Biochemist: This site on a bacterial ParB/Sulfiredoxin domain-containing protein mixes greasy helical side chains with charged residues and loop backbone. How does an antibody Fv cover the nonpolar surface without leaving polar groups unpartnered?

The target is: MPVIDLAWHLDLPFWANGGKPFKVRPSAVAADRSRYPAQWERTMAADLRFALHARTRSTGQVVILDGIHRLLKASILGWPTVNVRLLTEADLDDIAIAAPR

The starting Fv is: VH: QVQLVQSGAEVRKPGASTKVSCKASGYTFTKSLMHWVRQAPGQGLEWMGIINLLIKIITYAQKLQGRVTMTRDTSTSTVYMELSSLRSEDTAVYYCARGLYRYTIPGGLIDYWGQGTLVTVSS VL: QSVLTQPSSVSGTPGQRVTISCSGSSSNIGSFDVNWYQQLPGTAPKLLIYGNSNRPSGVPDRFSGSKSGTSASLAISGLQSEDEADYYCAASDESTVDVVFGGGTKLTVL

Predicted complex (target, then binder):
Amino acid sequence: MPVIDLAWHLDLPFWANGGKPFKVRPSAVAADRSRYPAQWERTMAADLRFALHARTRSTGQVVILDGIHRLLKASILGWPTVNVRLLTEADLDDIAIAAPR
Amino acid sequence: QVQLVQSGAEVRKPGASTKVSCKASGYTFTKSLMHWVRQAPGQGLEWMGIINLLIKIITYAQKLQGRVTMTRDTSTSTVYMELSSLRSEDTAVYYCARGLYRYTIPGGLIDYWGQGTLVTVSS
Amino acid sequence: QSVLTQPSSVSGTPGQRVTISCSGSSSNIGSFDVNWYQQLPGTAPKLLIYGNSNRPSGVPDRFSGSKSGTSASLAISGLQSEDEADYYCAASDESTVDVVFGGGTKLTVL
């Protein structure tokens, strides 16, 4: 799947700072590894052999459920695509989370 | 006919900043990466960082973190590198260099280099 | 010093074959392709070899590259006086994602 179609996730404040959730954008971690050493280490340890897990919204937009560190690493490396596994409704039910609208 | 044309040579004092421009032509600017690489006199090549021009992901070399800023202007197909708190050891030729998105070649490929910009830092 | 190790200099006479070695580790050459750059005196570097062994258009076939394990080699056959330059190997690093360069090799044509 093209990285460009997923890259909007990298500008959202998904990651915690100081124990507080939703404070740090993945793009900020790429730009300042010394300020965010834990997230940088997680990104460098990401294994790009494993597919990201995502779902499709009713609009057709693909939303990442797991693998933001892999996406960031691939983006820094300049990979054009990443492997993505789209989870079904049955898969989502197995993790006991109803998909938001 | 890919071209990367850089701004002219500069002389700066220690503690000042410098901002080098790199204007790209002959290709789709946003379908590439831009590296910055510097070379001190008589020395080898030192990677400074990379900007993904489409998705705005920027990563700097750890040694330069906090002193270097890379920006882009898509309307002019231009990339900028600014280095602050200059020291005499920052005297170097600064290159912009195009990288390509390559699925089959992991790790980026640098295929075109700008002509270089000499920045001299002297008191 | 540089992450990738190259000899500081090599020399040859016109018509000879010379090789330039590049030694790295599992995190760089062992994981990613090697590219080679030629830098003529007073000029910017230019891409010479990419993807371990591929020549871009305009590079003579007397230039060849290879990789084995964590080492790479550039070979120049039929050496010419205009080949006198600095040569750099480069690869990305898996653990930092930085591009790492060799220290450079000065080729002298005697």
């Amino acid at each position: 799947m093209p990285v460009i179609d997923l890259a909007w996730h990298l500008d959202l404040p998904f990651w915690a700072n100081g124990g507080k959730p939703f404070k740090v954008r993945p793009s900020a971690v790429a730009a300042d590894r010394s300020r965010y050493p834990a997230q940088w280490e997680r990104t460098m340890a990401a294994d790009l052999r494993f597919a990201l897990h995502a779902r499709t919204r009713s609009t057709g937009q693909v939303v990442i459920l797991d693998g933001i560190h892999r996406l960031l690493k691939a983006s820094i490396l300049g990979w054009p695509t990443v492997n993505v596994r789209l989870l079904t409704e049955a898969d989502l039910d197995d993790i006991a989370i109803a998909a938001p609208r | 006919q890919v071209q990367l044309v850089q701004s002219g040579a500069e002389v700066r004092k220690p503690g000042a900043s410098t901002k080098v421009s790199c204007k790209a032509s002959g290709y789709t600017f946003t379908k590439s990466l831009m590296h910055w690489v510097r070379q001190a006199p008589g020395q080898g090549l030192e990677w400074m960082g990379i900007i993904n021009l489409l998705i705005k992901i920027i990563t700097y070399a750890q040694k330069l973190q906090g002193r270097v800023t890379m920006t882009r202007d898509t309307s002019t197909s231009t990339v900028y590198m600014e280095l602050s708190s200059l020291r005499s050891e920052d005297t170097a030729v600064y290159y912009c260099a195009r990288g390509l998105y390559r699925y089959t070649i992991p790790g980026g490929l640098i295929d075109y280099w700008g002509q270089g910009t000499l920045v001299t830092v002297s008191s | 010093q540089s992450v990738l190790t190259q000899p500081s200099s090599v020399s040859g006479t016109p018509g000879q074959r010379v090789t330039i070695s590049c030694s790295g580790s599992s995190s760089n050459i062992g994981s990613f392709d090697v590219n080679w750059y030629q830098q003529l005196p007073g000029t910017a570097p230019k891409l010479l070899i990419y993807g371990n062994s591929n020549r871009p258009s305009g590079v003579p076939d007397r230039f060849s590259g290879s990789k084995s394990g964590t080492s790479a080699s550039l070979a120049i056959s039929g050496l010419q006086s205009e080949d006198e330059a600095d040569y750099y190997c480069a690869a990305s690093d898996e653990s930092t994602v930085d591009v790492v360069f060799g220290g450079g090799t000065k080729l002298t044509v005697l």

Structural biologist: All structures and binding effects here are computed predictions, with no experimental measurements behind them. HC and LC mark the binder's heavy and light chains, each numbered sequentially; residues without a prefix are the target's.

Biochemist: Could the first mutation, LC S92T, boost affinity for the target?

Structural biologist: Yes, it is predicted to, and it is carried forward. Neither side chain at this CDR-L3 position makes a steady target contact. Elsewhere, HC I57 picks up S75 and I76, and HC Y103 moves from P80 and T81 to W79, so the benefit may be indirect.

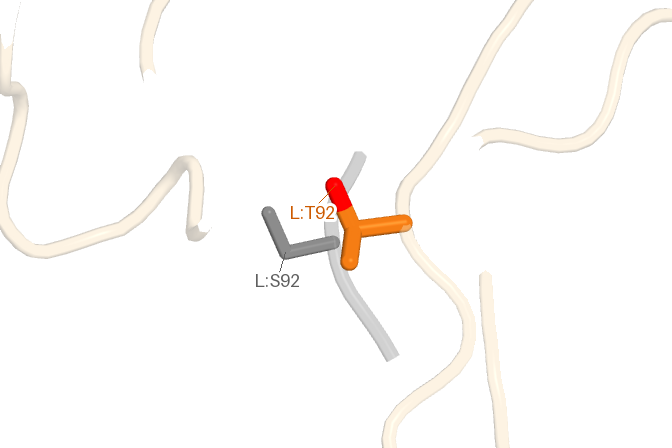
LC S92T, with no target residue near enough to draw; close-ups show old side chains gray, new ones orange and target residues blue. Dashes in these pictures mark polar contacts in a single prediction; the text goes by what most predictions agree on, which may be fewer bonds.

Biochemist: Does HC I57E weaken or strengthen the association?

Structural biologist: It weakens it greatly in the prediction. This CDR-H2 isoleucine nestles against L10, S27, S75 and I76, while the glutamate variant cannot be placed reliably. Burying a charge in that largely nonpolar patch is probably too costly.

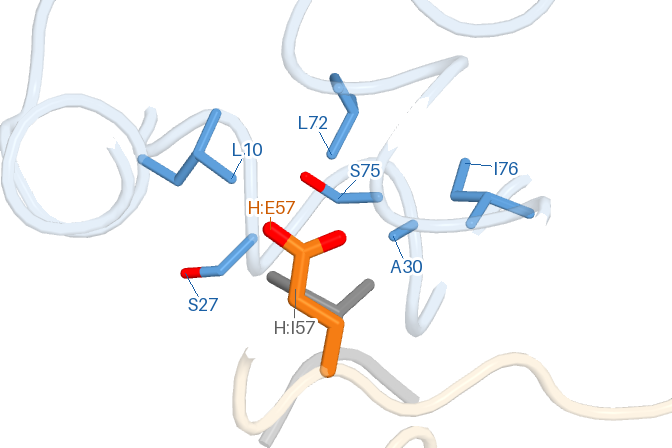
HC I57E laid onto the earlier design's pose, with L10, S27, A30, L72, S75 and I76.

Biochemist: True or false: HC T59L would cost some binding.

Structural biologist: True, predicted binding drops. The CDR-H2 threonine touches W40 and hydrogen-bonds to the A30 backbone. Leucine reaches R33, W40 and I76 but has no hydroxyl, and HC G107 loses its backbone bond to L77. The larger side chain may disturb the fit.

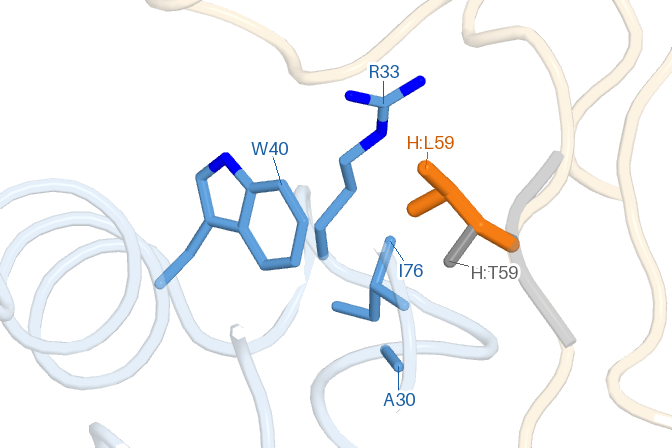
HC T59L with A30, R33, W40 and I76.

Biochemist: Evaluate HC I57Y with HC Y101H: better binder, worse or equivalent?

Structural biologist: A far worse binder, as modelled. No dependable pose emerges to show what becomes of the HC I57 patch, or of the contacts of HC Y101, in CDR-H3, with G78, W79 and P80. Tyrosine may be too bulky at HC 57, but the mutations are not separated.

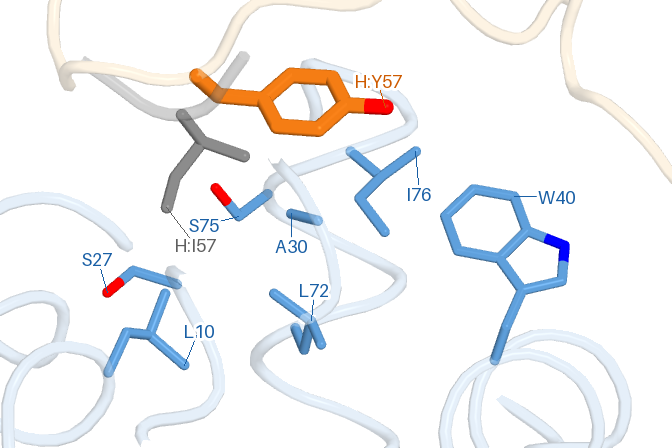
HC I57Y with L10, S27, A30, W40, L72, S75 and I76.

Biochemist: Is HC L54I plus LC S95D stronger or weaker than the best design so far?

Structural biologist: Weaker, by prediction. Either side chain at HC 54, in CDR-H2, meets I4. In CDR-L3, serine grazes W40 and M44, and aspartate only M44. HC L33 also loses G78, but these small shifts do not identify the culprit.

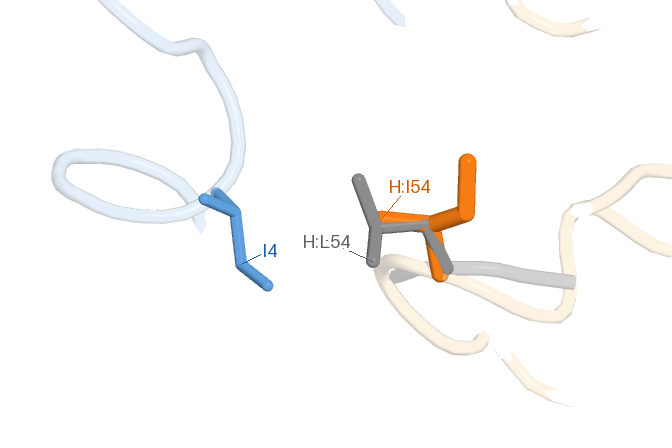
HC L54I beside I4.

Biochemist: If HC L33I, HC P106R and LC T96R were made, would binding suffer?

Structural biologist: Yes, it is expected to suffer badly. Beforehand, HC L33 in CDR-H1 rests on G78, HC P106 in CDR-H3 on L77, and the LC T96 backbone bonds to R33. The variant has no trustworthy pose. Losing proline's rigidity or putting arginine near R33 could each hurt.

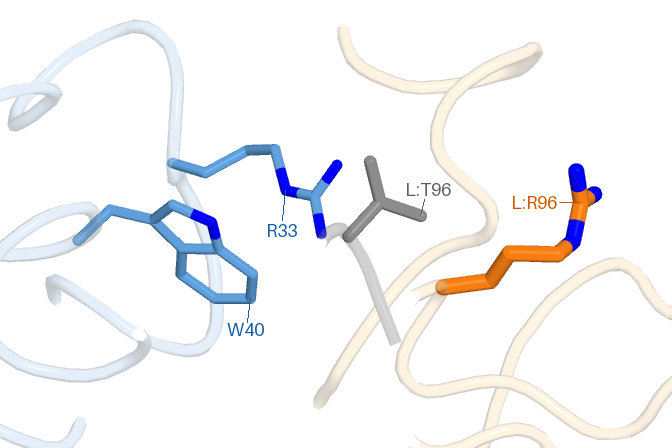
LC T96R with R33 and W40.

Biochemist: Could HC Y101R, HC Y103R and LC V97T together boost binding?

Structural biologist: Yes, computed binding improves, and all three are kept. HC R101 retains G78 and P80 but releases W79. HC R103 stays on W79 and adds hydrogen bonds to the T81 backbone and side chain. LC T97 trades W40 for K73, which also forms a salt bridge with LC E94. Arginine's reach and hydrogen-bond donors plausibly suit the target loop, though the credit belongs to the set.

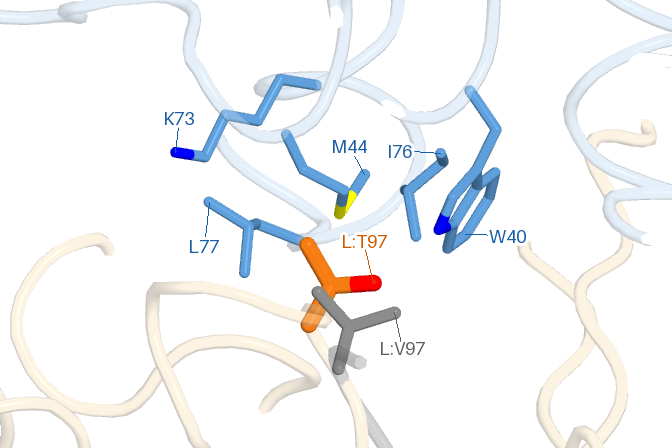
LC V97T with W40, M44, K73, I76 and L77.

Biochemist: Does HC L54E with HC I105V weaken or strengthen the association?

Structural biologist: It strengthens it in the model, giving the best design so far. Glutamate lies against I4 as leucine does, perhaps through its methylenes, and HC 105 has no steady contact either way. HC R103 gains a hydrogen bond to N83, but the HC T59 bond to A30 and the LC E94 salt bridge disappear. The contacts do not clearly explain the gain.

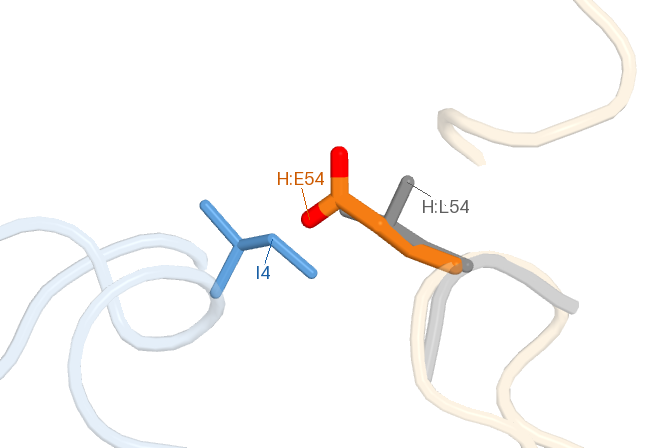
HC L54E beside I4.

Biochemist: True or false: HC I58R with HC R101K would cost some binding.

Structural biologist: False; predicted binding is about the same, and the pair is not adopted. HC 58 bonds to A31 backbone to backbone, which arginine does too. Lysine at HC 101 keeps G78 and loses P80, while new HC T59 hydrogen bonds to A30 and R33 may compensate.

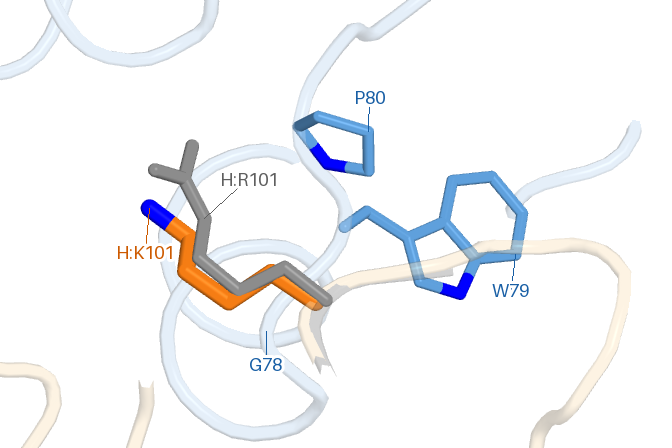
HC R101K with G78, W79 and P80.

Biochemist: Evaluate HC L33A, HC I57L and HC L100I: better, worse or equivalent?

Structural biologist: A worse binder, by prediction. Alanine no longer holds G78, leucine at HC 57 exchanges L10 for A30, and HC 100 has no steady contact before or after. HC N52 also loses its hydrogen bond to the S75 backbone. This trial alone cannot assign blame.

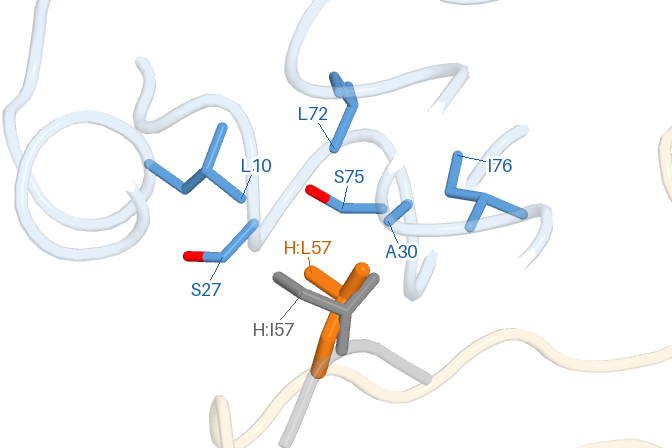
HC I57L in the triple variant, with L10, S27, A30, L72, S75 and I76.

Biochemist: With only HC L33A and HC I57L, is it stronger or weaker than the best design so far?

Structural biologist: Still weaker, as computed. The same contacts with G78 and L10 vanish, as does the HC N52 bond, so the decline does not require HC L100I.

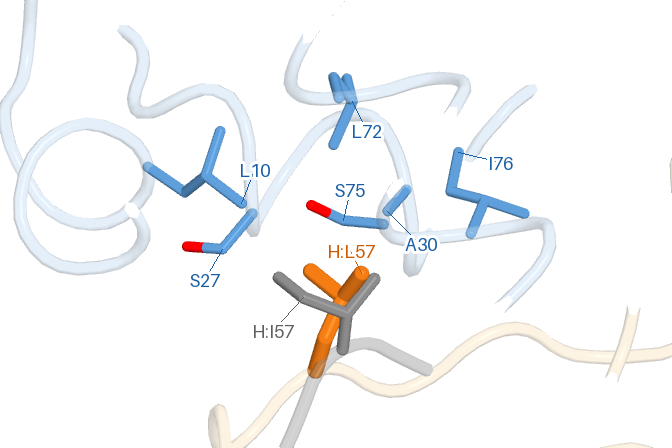
HC I57L in the double variant, with L10, S27, A30, L72, S75 and I76.

Biochemist: If HC I57L were made alone, would binding suffer?

Structural biologist: No, it is predicted to hold about steady, and isoleucine stays. Leucine again swaps L10 for A30 while keeping S27, L72, S75 and I76. The patch seems to accept either aliphatic shape, which casts suspicion on HC L33A.

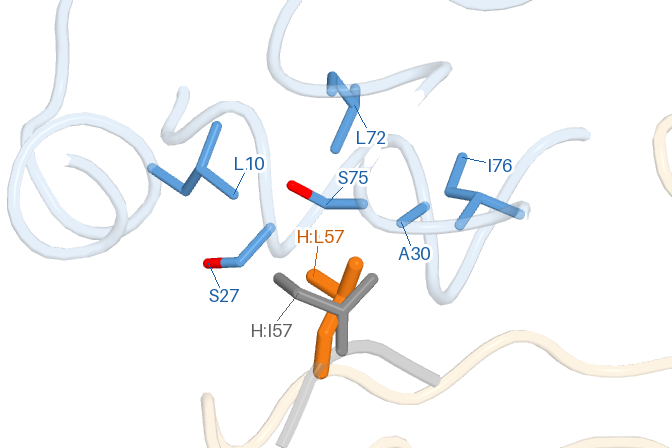
HC I57L alone, with L10, S27, A30, L72, S75 and I76.

Biochemist: Could HC N52D, HC P106R and LC D98P boost binding?

Structural biologist: No, predicted binding falls sharply, with no credible pose. In the parent, HC N52 bonds to the S75 backbone, HC P106 brushes L77, and LC D98 forms a salt bridge with R33. Aspartate lacks asparagine's donor group, and proline cannot pair with R33. HC P106R now appears in two severe losses, though never alone.

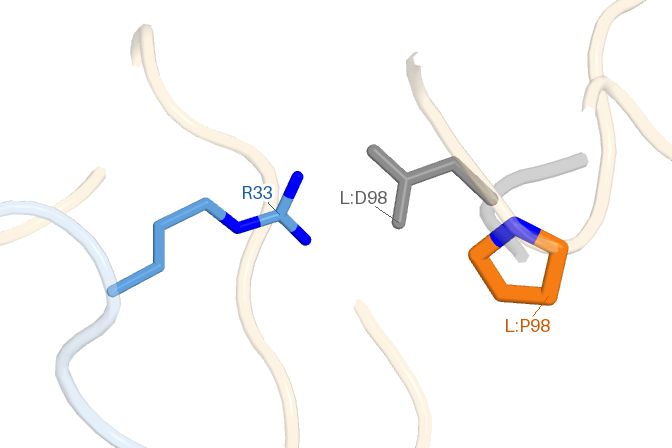
LC D98P laid onto the earlier design's pose, with R33.

Biochemist: Do HC L33W, HC I50V and HC G107D weaken or strengthen the association?

Structural biologist: They weaken it greatly in the model. Tryptophan still meets G78, but HC 50 loses its faint contact with I76, and HC 107 its backbone bond to L77. HC I57 also slips off L72 and I76. Added bulk or the loss of glycine's flexibility may distort the fit.

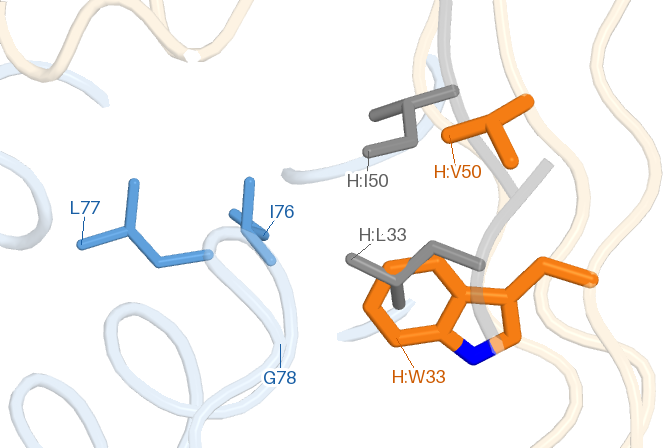
HC L33W and HC I50V with I76, L77 and G78.

Biochemist: True or false: HC L33A alone would cost some binding.

Structural biologist: True, computed binding declines. The G78 contact goes, HC I57 loses L72, and HC R103 loses N83. Since G78 has no side chain, the binder probably has to supply the reach, and alanine is too short.

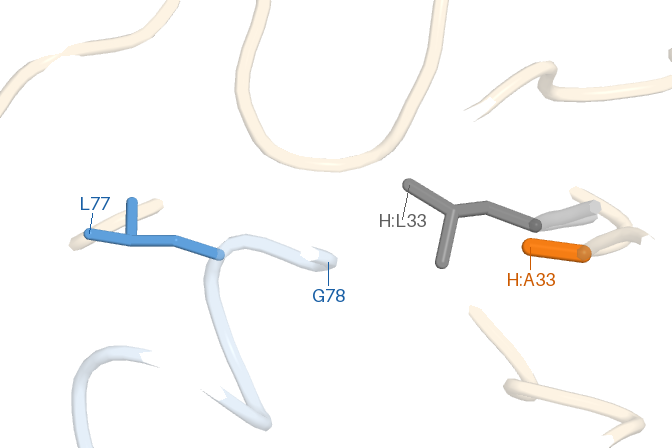
HC L33A with L77 and G78.

Biochemist: Evaluate HC T59A with LC S95I: better, worse or equivalent?

Structural biologist: Worse, as predicted. Alanine gives up threonine's contact with W40 and only skims A30 and I76, while LC 95 remains at the fringe of M44. Lost packing is a plausible cause, though neither mutation is isolated.

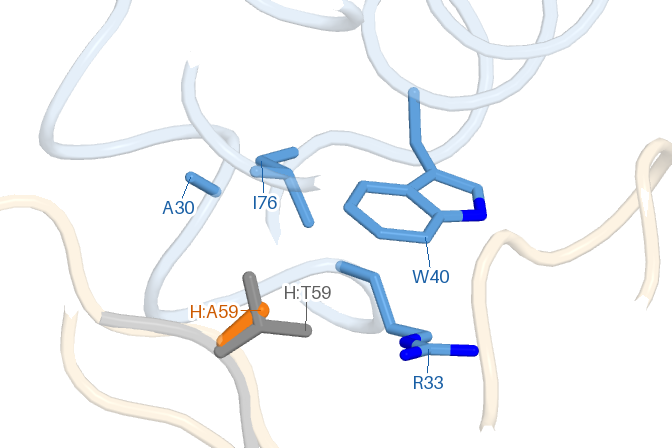
HC T59A with A30, R33, W40 and I76.

Biochemist: Which design is best overall?

Structural biologist: The one carrying HC L54E, HC Y101R, HC Y103R, HC I105V, LC S92T and LC V97T. It is predicted to bind far better than the start, with moderate confidence in its interface.

Its sequence is: VH: QVQLVQSGAEVRKPGASTKVSCKASGYTFTKSLMHWVRQAPGQGLEWMGIINLEIKIITYAQKLQGRVTMTRDTSTSTVYMELSSLRSEDTAVYYCARGLRRRTVPGGLIDYWGQGTLVTVSS VL: QSVLTQPSSVSGTPGQRVTISCSGSSSNIGSFDVNWYQQLPGTAPKLLIYGNSNRPSGVPDRFSGSKSGTSASLAISGLQSEDEADYYCAATDESTTDVVFGGGTKLTVL

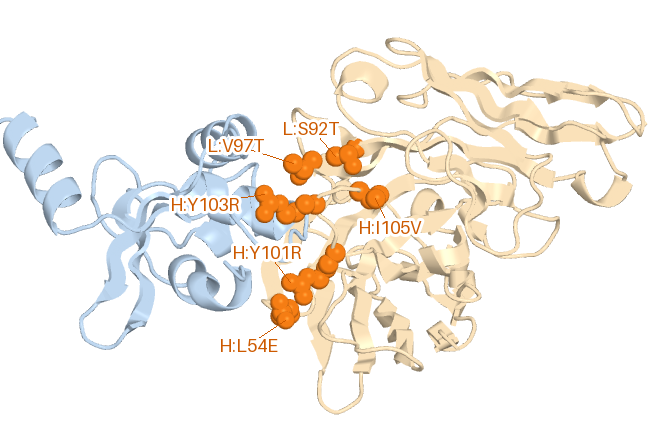
The final complex, with the target pale blue, the binder pale orange and side chains that differ from the start as orange spheres.

Biochemist: So what does this target want from a binder?

Structural biologist: The predictions favor isoleucine or leucine at HC 57 against L72, S75 and I76, leucine at HC 33 over G78, and threonine at HC 59 beside W40. Around that core they favor polar partners: HC N52 and HC G107 for the S75 and L77 backbones, and LC D98 for R33, although these are only ever changed in combination. Arginines at HC 101 and HC 103 along the loop from G78 to N83, threonine at LC 97 and glutamate at HC 54 are likewise favored as parts of sets.

They argue against glutamate at HC 57, alanine at HC 33 and leucine at HC 59. With less certainty about the cause, they also discourage aromatic bulk at HC 33 or HC 57, arginine at HC 106, and replacing LC S95.